Editing a nanobody against a Pseudomonas reductase C-terminal domain

The starting design is a 115-residue nanobody that sits across several strands of its target, a reductase C-terminal domain-containing protein from Pseudomonas. All structures here are computed, and every verdict on binding is a prediction drawn from a modeled interface.

Target sequence: MPGFWSDQYDWSVQTVGVTTQPPPSASRALACGGRLLFYLDAQQRLQGACGLALGNSVAKDIKLCERLIVARTPLSVTMLNDPECSLKQLLRL

Starting nanobody: EVQLVESGGGLVQAGESLRLSCAASGSISRYLAVGWYRQPPGKQREGVAAIFSNGDALYAESVKGRFAISKANAKNTVYLQMNSLRPEDTAVYYCKVFTFGDGYWGQGTQVTVSS

Predicted structure:
Amino acid sequence: MPGFWSDQYDWSVQTVGVTTQPPPSASRALACGGRLLFYLDAQQRLQGACGLALGNSVAKDIKLCERLIVARTPLSVTMLNDPECSLKQLLRL
Amino acid sequence: EVQLVESGGGLVQAGESLRLSCAASGSISRYLAVGWYRQPPGKQREGVAAIFSNGDALYAESVKGRFAISKANAKNTVYLQMNSLRPEDTAVYYCKVFTFGDGYWGQGTQVTVSS
């Protein structure tokens, strides 16, 4: 395997939970230049998330999404769409 | 699996435009994103643009303002409009679907921009 360069020049996908259907209900831009998509169930609970960003830059957000999935707290699409609304803050609800 | 076929490449002069197409054998609306990479001669493959399932787009800094990505879900096709082309845009352009696994690549289309 030619491991001669790092993923910092390549976009990578990280996912957690169920992301096949339905289409994502919310998304936000990331400071790193990527995006994070949120998949909600019919009760507005996070069932999955997908991020596309350079290298490993979305990993922290995906980890927080995993915790939100486990919490099963209904989430606001407006708050998820707002990049100024911290995912950590959503965990305290 | 999905098959991807790129088209629209060719030889153009600097300052001209080209539109690339990526036709998919199946529905593109169920993937996280569909996008374009390019491999310049003798260099590593690099990301160019991607369009997410919700229509949002992501661009490499080197192409912002010159390239535009779009999609037609009914035609299972993604487009890359490339304006104000420069010799450094010369590369093989590859379509890629981003999935929850390794993704799928097309075979590429050559774009050559002469000065």

Residues are numbered sequentially along each chain, without an antibody numbering scheme. The binder's L32 (CDR1), A50, F52 and L58 (CDR2), and F98 and F100 (CDR3) cover a largely hydrophobic patch formed by target W11, V13, L37, C50 and L52. Binder D56 forms a salt bridge with target R35, and framework Y37 hydrogen-bonds to target D10 and W11. Each trial edits the best design so far, called the template.

When N54->T and F98->I are modeled together, the complex is about as stable as before. Binder position 54 trades a hydrogen bond to target S27 for packing on P24. The smaller I98 keeps target W11 and L52 but loses V13, while new contacts with target Y9 and W11 may compensate. The template stays.

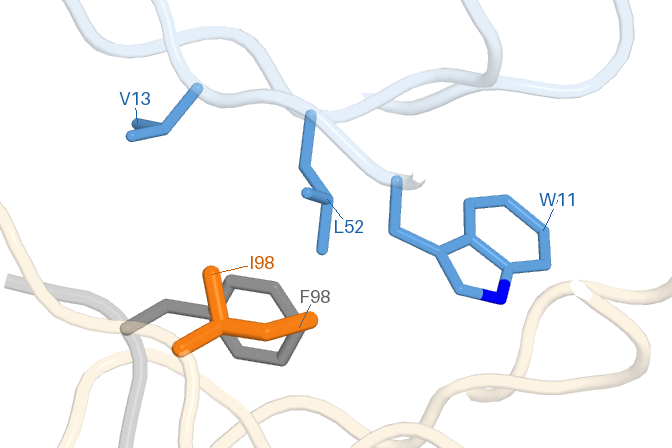
F98->I beside target W11, V13 and L52, with the old side chain gray, the new one orange and target residues blue. Here and below, any dashes link polar atoms that lie close in one sampled model; the text follows the consensus of the predictions, so the two can differ.

Our model suggests that D56->N with F98->W hinders recognition of the target. No reliable pose emerges. Asparagine removes the charge that pairs with target R35, and tryptophan adds bulk against target W11 and V13; either could be responsible.

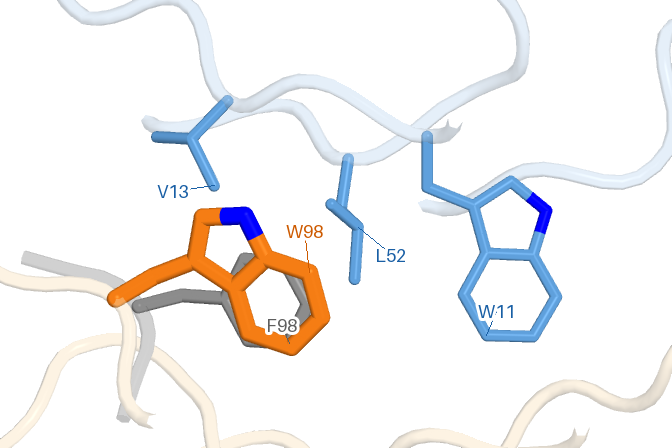
F98->W with target W11, V13 and L52.

The sequence containing L58->S and F100->Y is predicted to bind about as tightly as the template. Binder S58 gives up target L52 but hydrogen-bonds to the G33 backbone. Binder Y100 leaves target T15 and C50 to hydrogen-bond with T19 and rest on T20. Polar contacts seem to offset lost packing, and neither edit is kept.

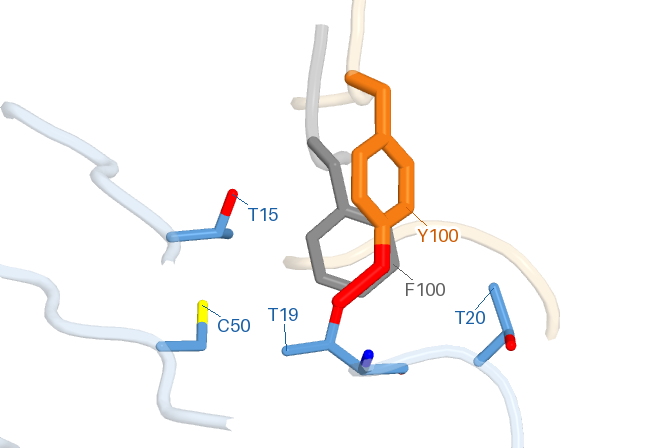
F100->Y with target T15, T19, T20 and C50.

Relative to the template, F52->Y seems to disfavor complex formation. The phenylalanine lies against target R35, L37 and L52, and the variant cannot be placed with confidence. An added hydroxyl may be hard to fit in this mostly nonpolar spot.

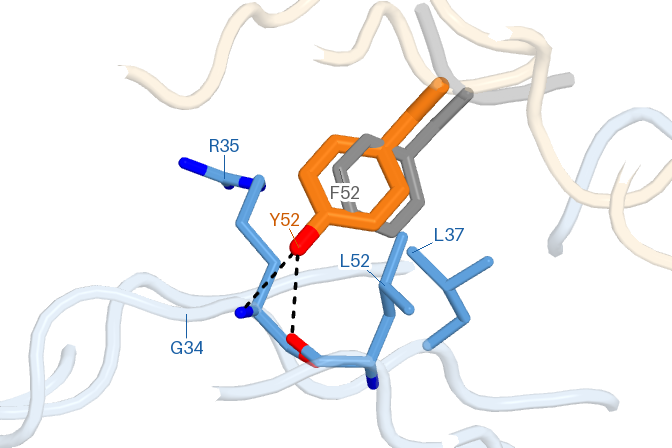
F52->Y with target G34, R35, L37 and L52.

Applied to this binder, L58->H with T99->I is predicted to be strongly detrimental to binding. The model finds no dependable pose. Histidine puts a polar ring where leucine meets target W11 and L52, whereas binder T99 only grazes V13. That makes histidine the likelier cause, though the pair cannot be separated.

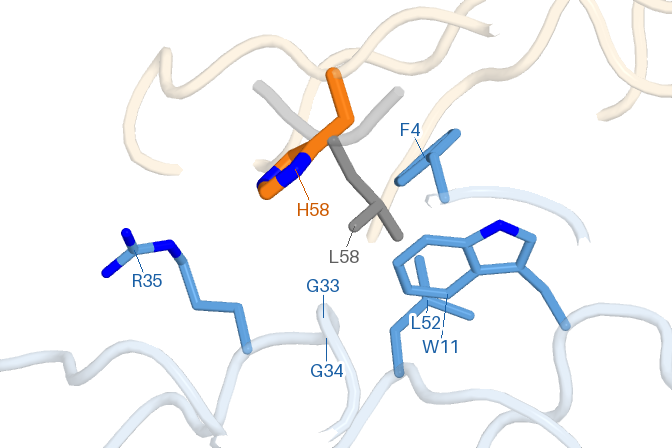
L58->H with target W11, G34, R35 and L52.

What F52->L and F98->Y produce together is tighter predicted binding. The binder's new L52 reaches the same target R35, L37 and L52 with less bulk. Binder Y98 holds target W11 and V13, loses L52 and adds a hydrogen bond to the W11 backbone. Framework E46 and G47 also engage target Y9. Both edits enter the template.

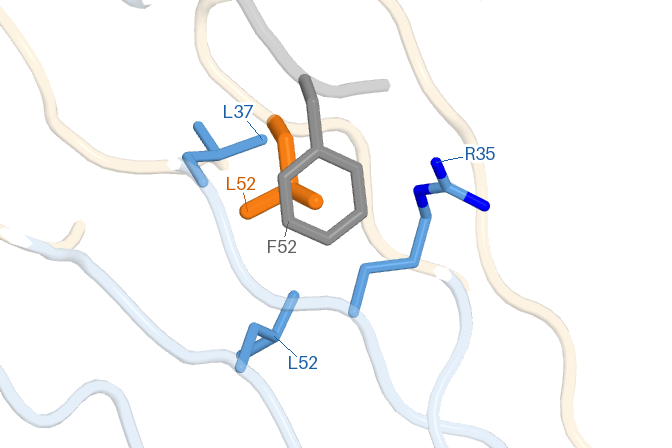
F52->L with target R35, L37 and L52.

When S53->M and N54->T are modeled, the complex is greatly destabilized. In the template, binder S53 just brushes target P24, L37 and Y39, and N54 now rests on L37. The variant has no trustworthy pose, perhaps because this CDR2 turn tolerates a long or branched replacement poorly.

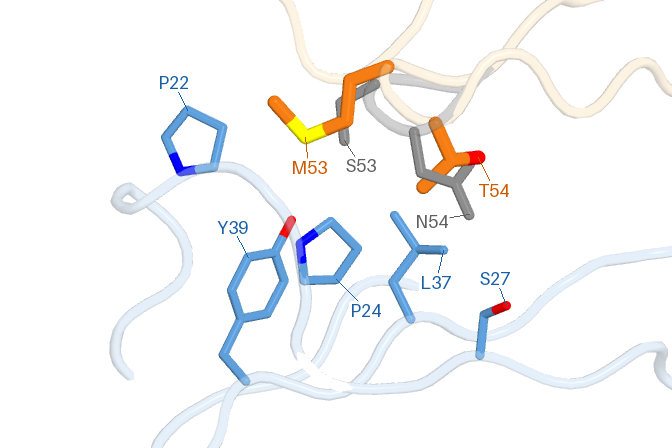
S53->M and N54->T with target P24, S27, L37 and Y39.

Our model suggests that N54->R severely hinders recognition. A compact, neutral residue against target L37 becomes long and positively charged, and the pose is no longer defined. Crowding or repulsion from target R35 could explain this.

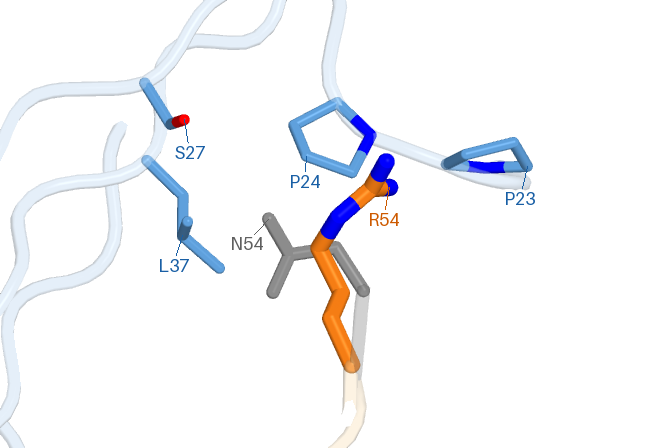
N54->R with target P23, P24, S27 and L37.

The sequence containing L58->Q and Y98->R is expected to bind far more loosely. The template's L58 lies on target G34, R35 and L52, and its Y98 on W11 and V13. Both replacements bring polar groups to the hydrophobic patch, plausibly at a cost in shed water, and no convincing pose results.

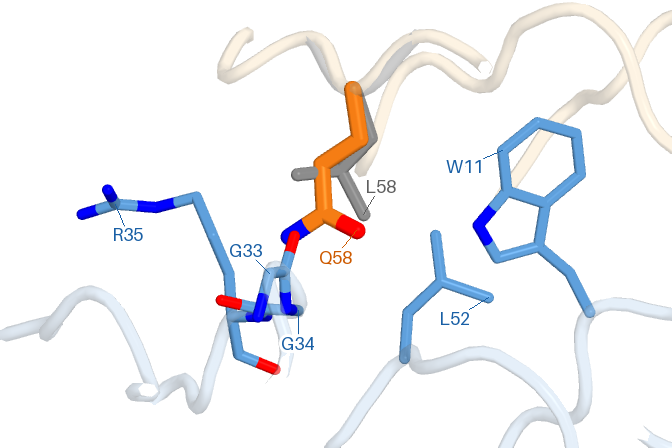
L58->Q with target W11, G34, R35 and L52, the variant laid onto the earlier design's pose.

In the model, N54->T alone seems to disfavor complex formation. Threonine keeps target L37 and adds P24, so the contacts do not explain the loss. Its branched side chain may suit the turn less well in this template.

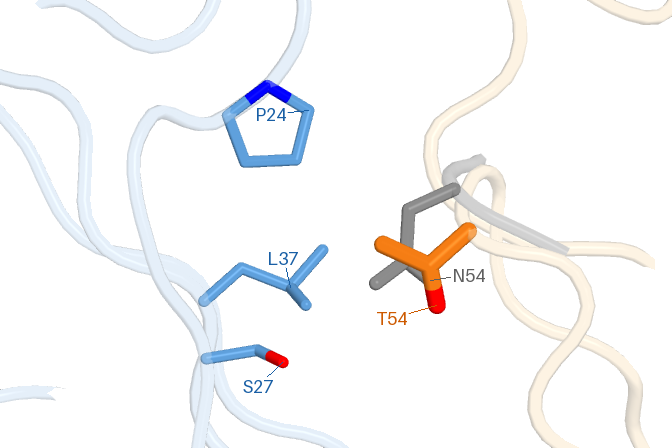
N54->T with target P24, S27 and L37.

L32->M with L58->I is predicted to be roughly neutral for binding. Binder M32 covers target V13, T15 and C50 just as leucine does, and I58 keeps its neighbors while adding target W11. Both sites appear to accept a similar hydrophobic side chain, but the template is unchanged.

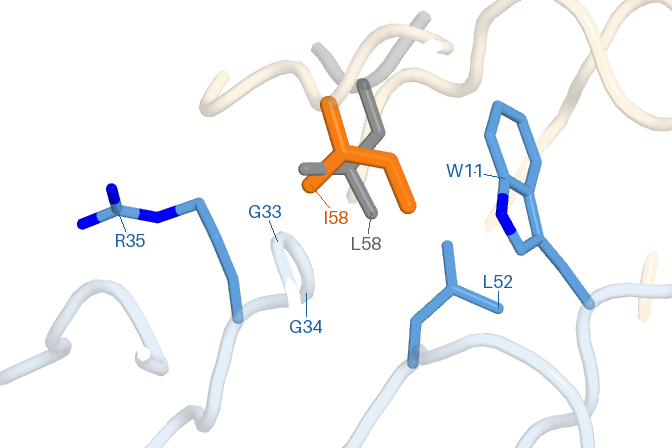
L58->I with target W11, G34, R35 and L52.

What L58->Y produces is much weaker predicted binding. Leucine's seat on target G34, R35 and L52 gives way to an uncertain pose. Since serine and isoleucine are tolerated here in paired edits, the ring is probably too large.

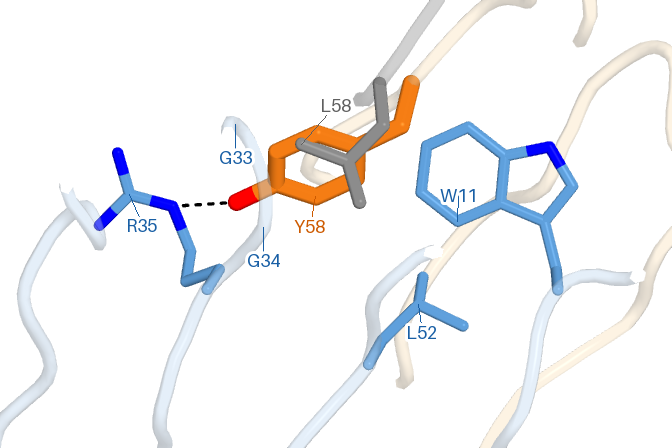
L58->Y with target W11, G34, R35 and L52.

When Y98->F is modeled, the complex is greatly stabilized, and this becomes the template. Phenylalanine keeps target W11 and V13 but drops the hydrogen bond, suggesting that the hydroxyl costs more to bury than it repays. Binder S53 gains a hydrogen bond to target Y39, and Q44 reaches Y9. Only F52->L now differs from the start, so that edit accounts for the predicted progress so far.

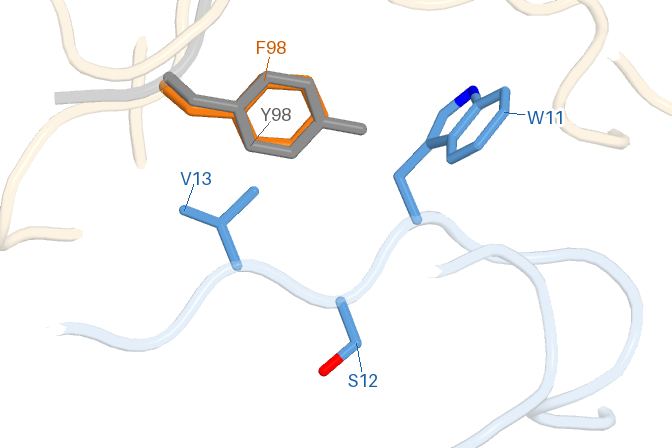
Y98->F with target W11, S12 and V13.

Our model suggests that R30->N with S53->M hinders recognition. Binder position 30 has no stable contact either way. Methionine forfeits serine's hydrogen bond to target Y39 and only skims T19 and Y39, a plausible cause, although the edit is not isolated.

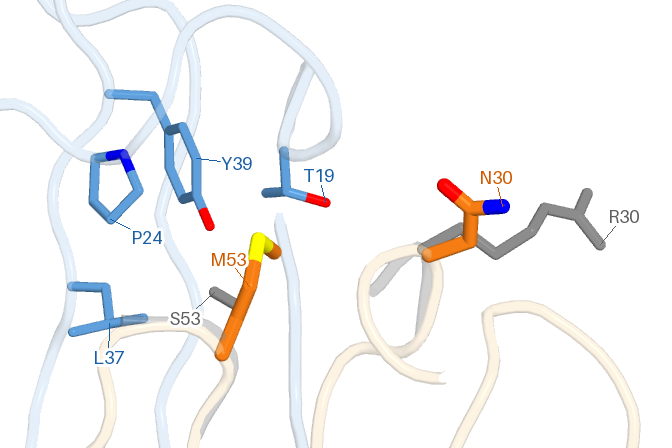
R30->N and S53->M with target T19, P24, L37 and Y39.

The sequence containing Y59->K is predicted to bind with much the same tightness, and is not kept. Either side chain hardly reaches target W11. Binder S53 loses its bond to target Y39 here too, so that bond appears dispensable.

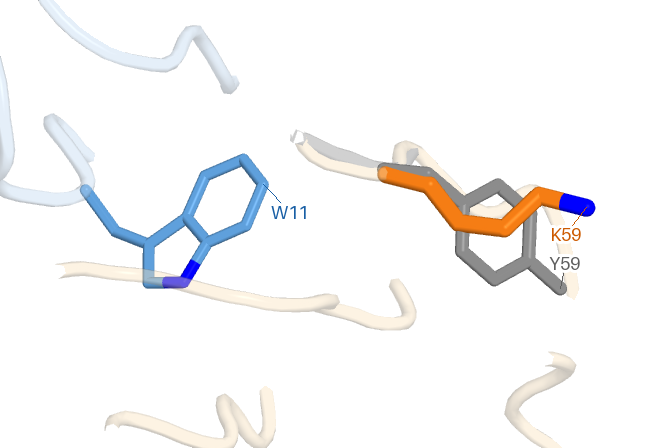
Y59->K with target W11.

Relative to the current template, L58->Y seems to strongly disfavor complex formation in the model. Leucine here touches target W11 as well as G34, R35 and L52, and tyrosine again leaves no credible pose, consistent with limited room.

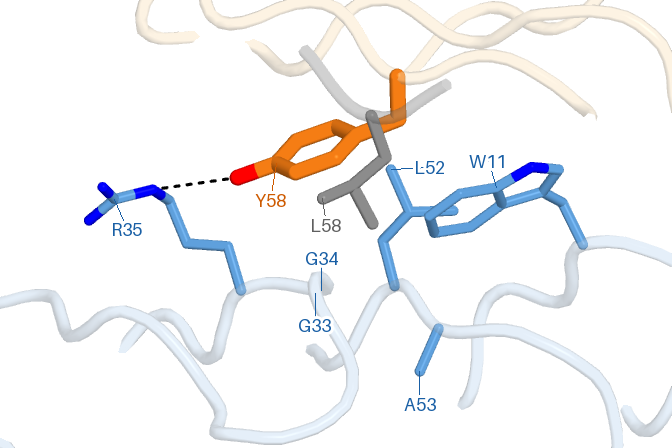
L58->Y with target W11, G33, G34, R35 and L52.

F100->L is predicted to be about neutral for binding. The side chain shifts from target T15 to V13, and binder F98 regains target L52 while a few other contacts lapse. A ring seems unnecessary here, but the template stands.

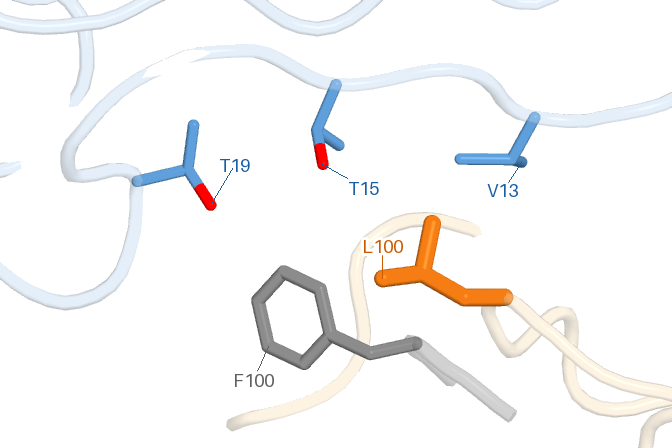
F100->L with target V13, T15 and T19.

What Y31->F and F100->N produce is tighter predicted binding, and both are kept. Binder position 31 makes no lasting contact before or after. Binder N100 trades packing on target T15 for a light touch on T15, T19 and T20, while Q44 gains target F4. A small polar residue may suit these threonines, but the contacts explain little and neither edit can claim the gain.

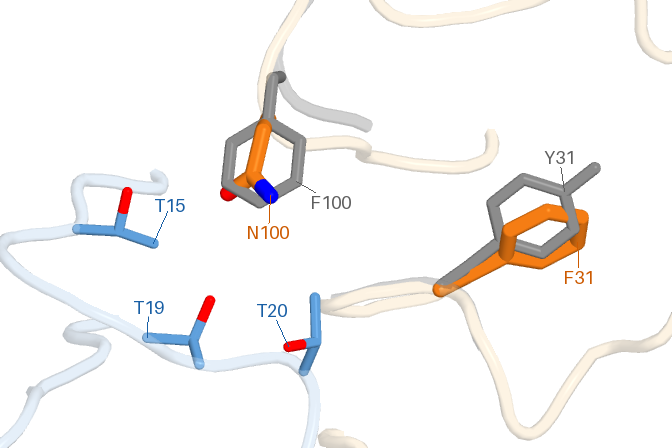
Y31->F and F100->N with target T15, T19 and T20.

This last design is the best overall. It carries Y31->F, F52->L and F100->N, has a confidently modeled interface and is predicted to bind far better than the start.

Final nanobody: EVQLVESGGGLVQAGESLRLSCAASGSISRFLAVGWYRQPPGKQREGVAAILSNGDALYAESVKGRFAISKANAKNTVYLQMNSLRPEDTAVYYCKVFTNGDGYWGQGTQVTVSS

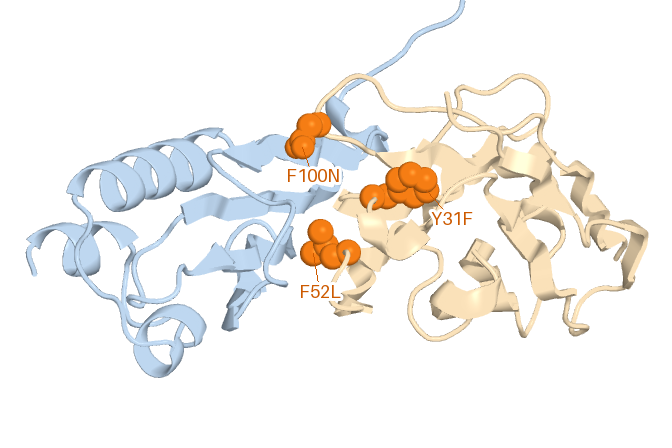
The whole final complex, target pale blue and binder pale orange, with side chains that differ from the start as orange spheres.

For this target, the predictions favor a close-fitting hydrophobic center. That means leucine at binder position 52 against target L37 and L52, phenylalanine at 98 against W11 and V13, and aliphatic residues such as leucine at 32 and 58. Around this center, the best design keeps binder D56 paired with target R35, the small polar S53 and N54 near target Y39 and L37, and framework Y37, Q44, E46 and G47 along the target's N-terminal stretch. Binder positions 59 and 100 appear more forgiving. The predictions argue against tyrosine at 52, 58 or 98, arginine or threonine at 54 and, less certainly, methionine at 53. An extra hydrogen bond is not expected to help if it compromises the fit of the hydrophobic center.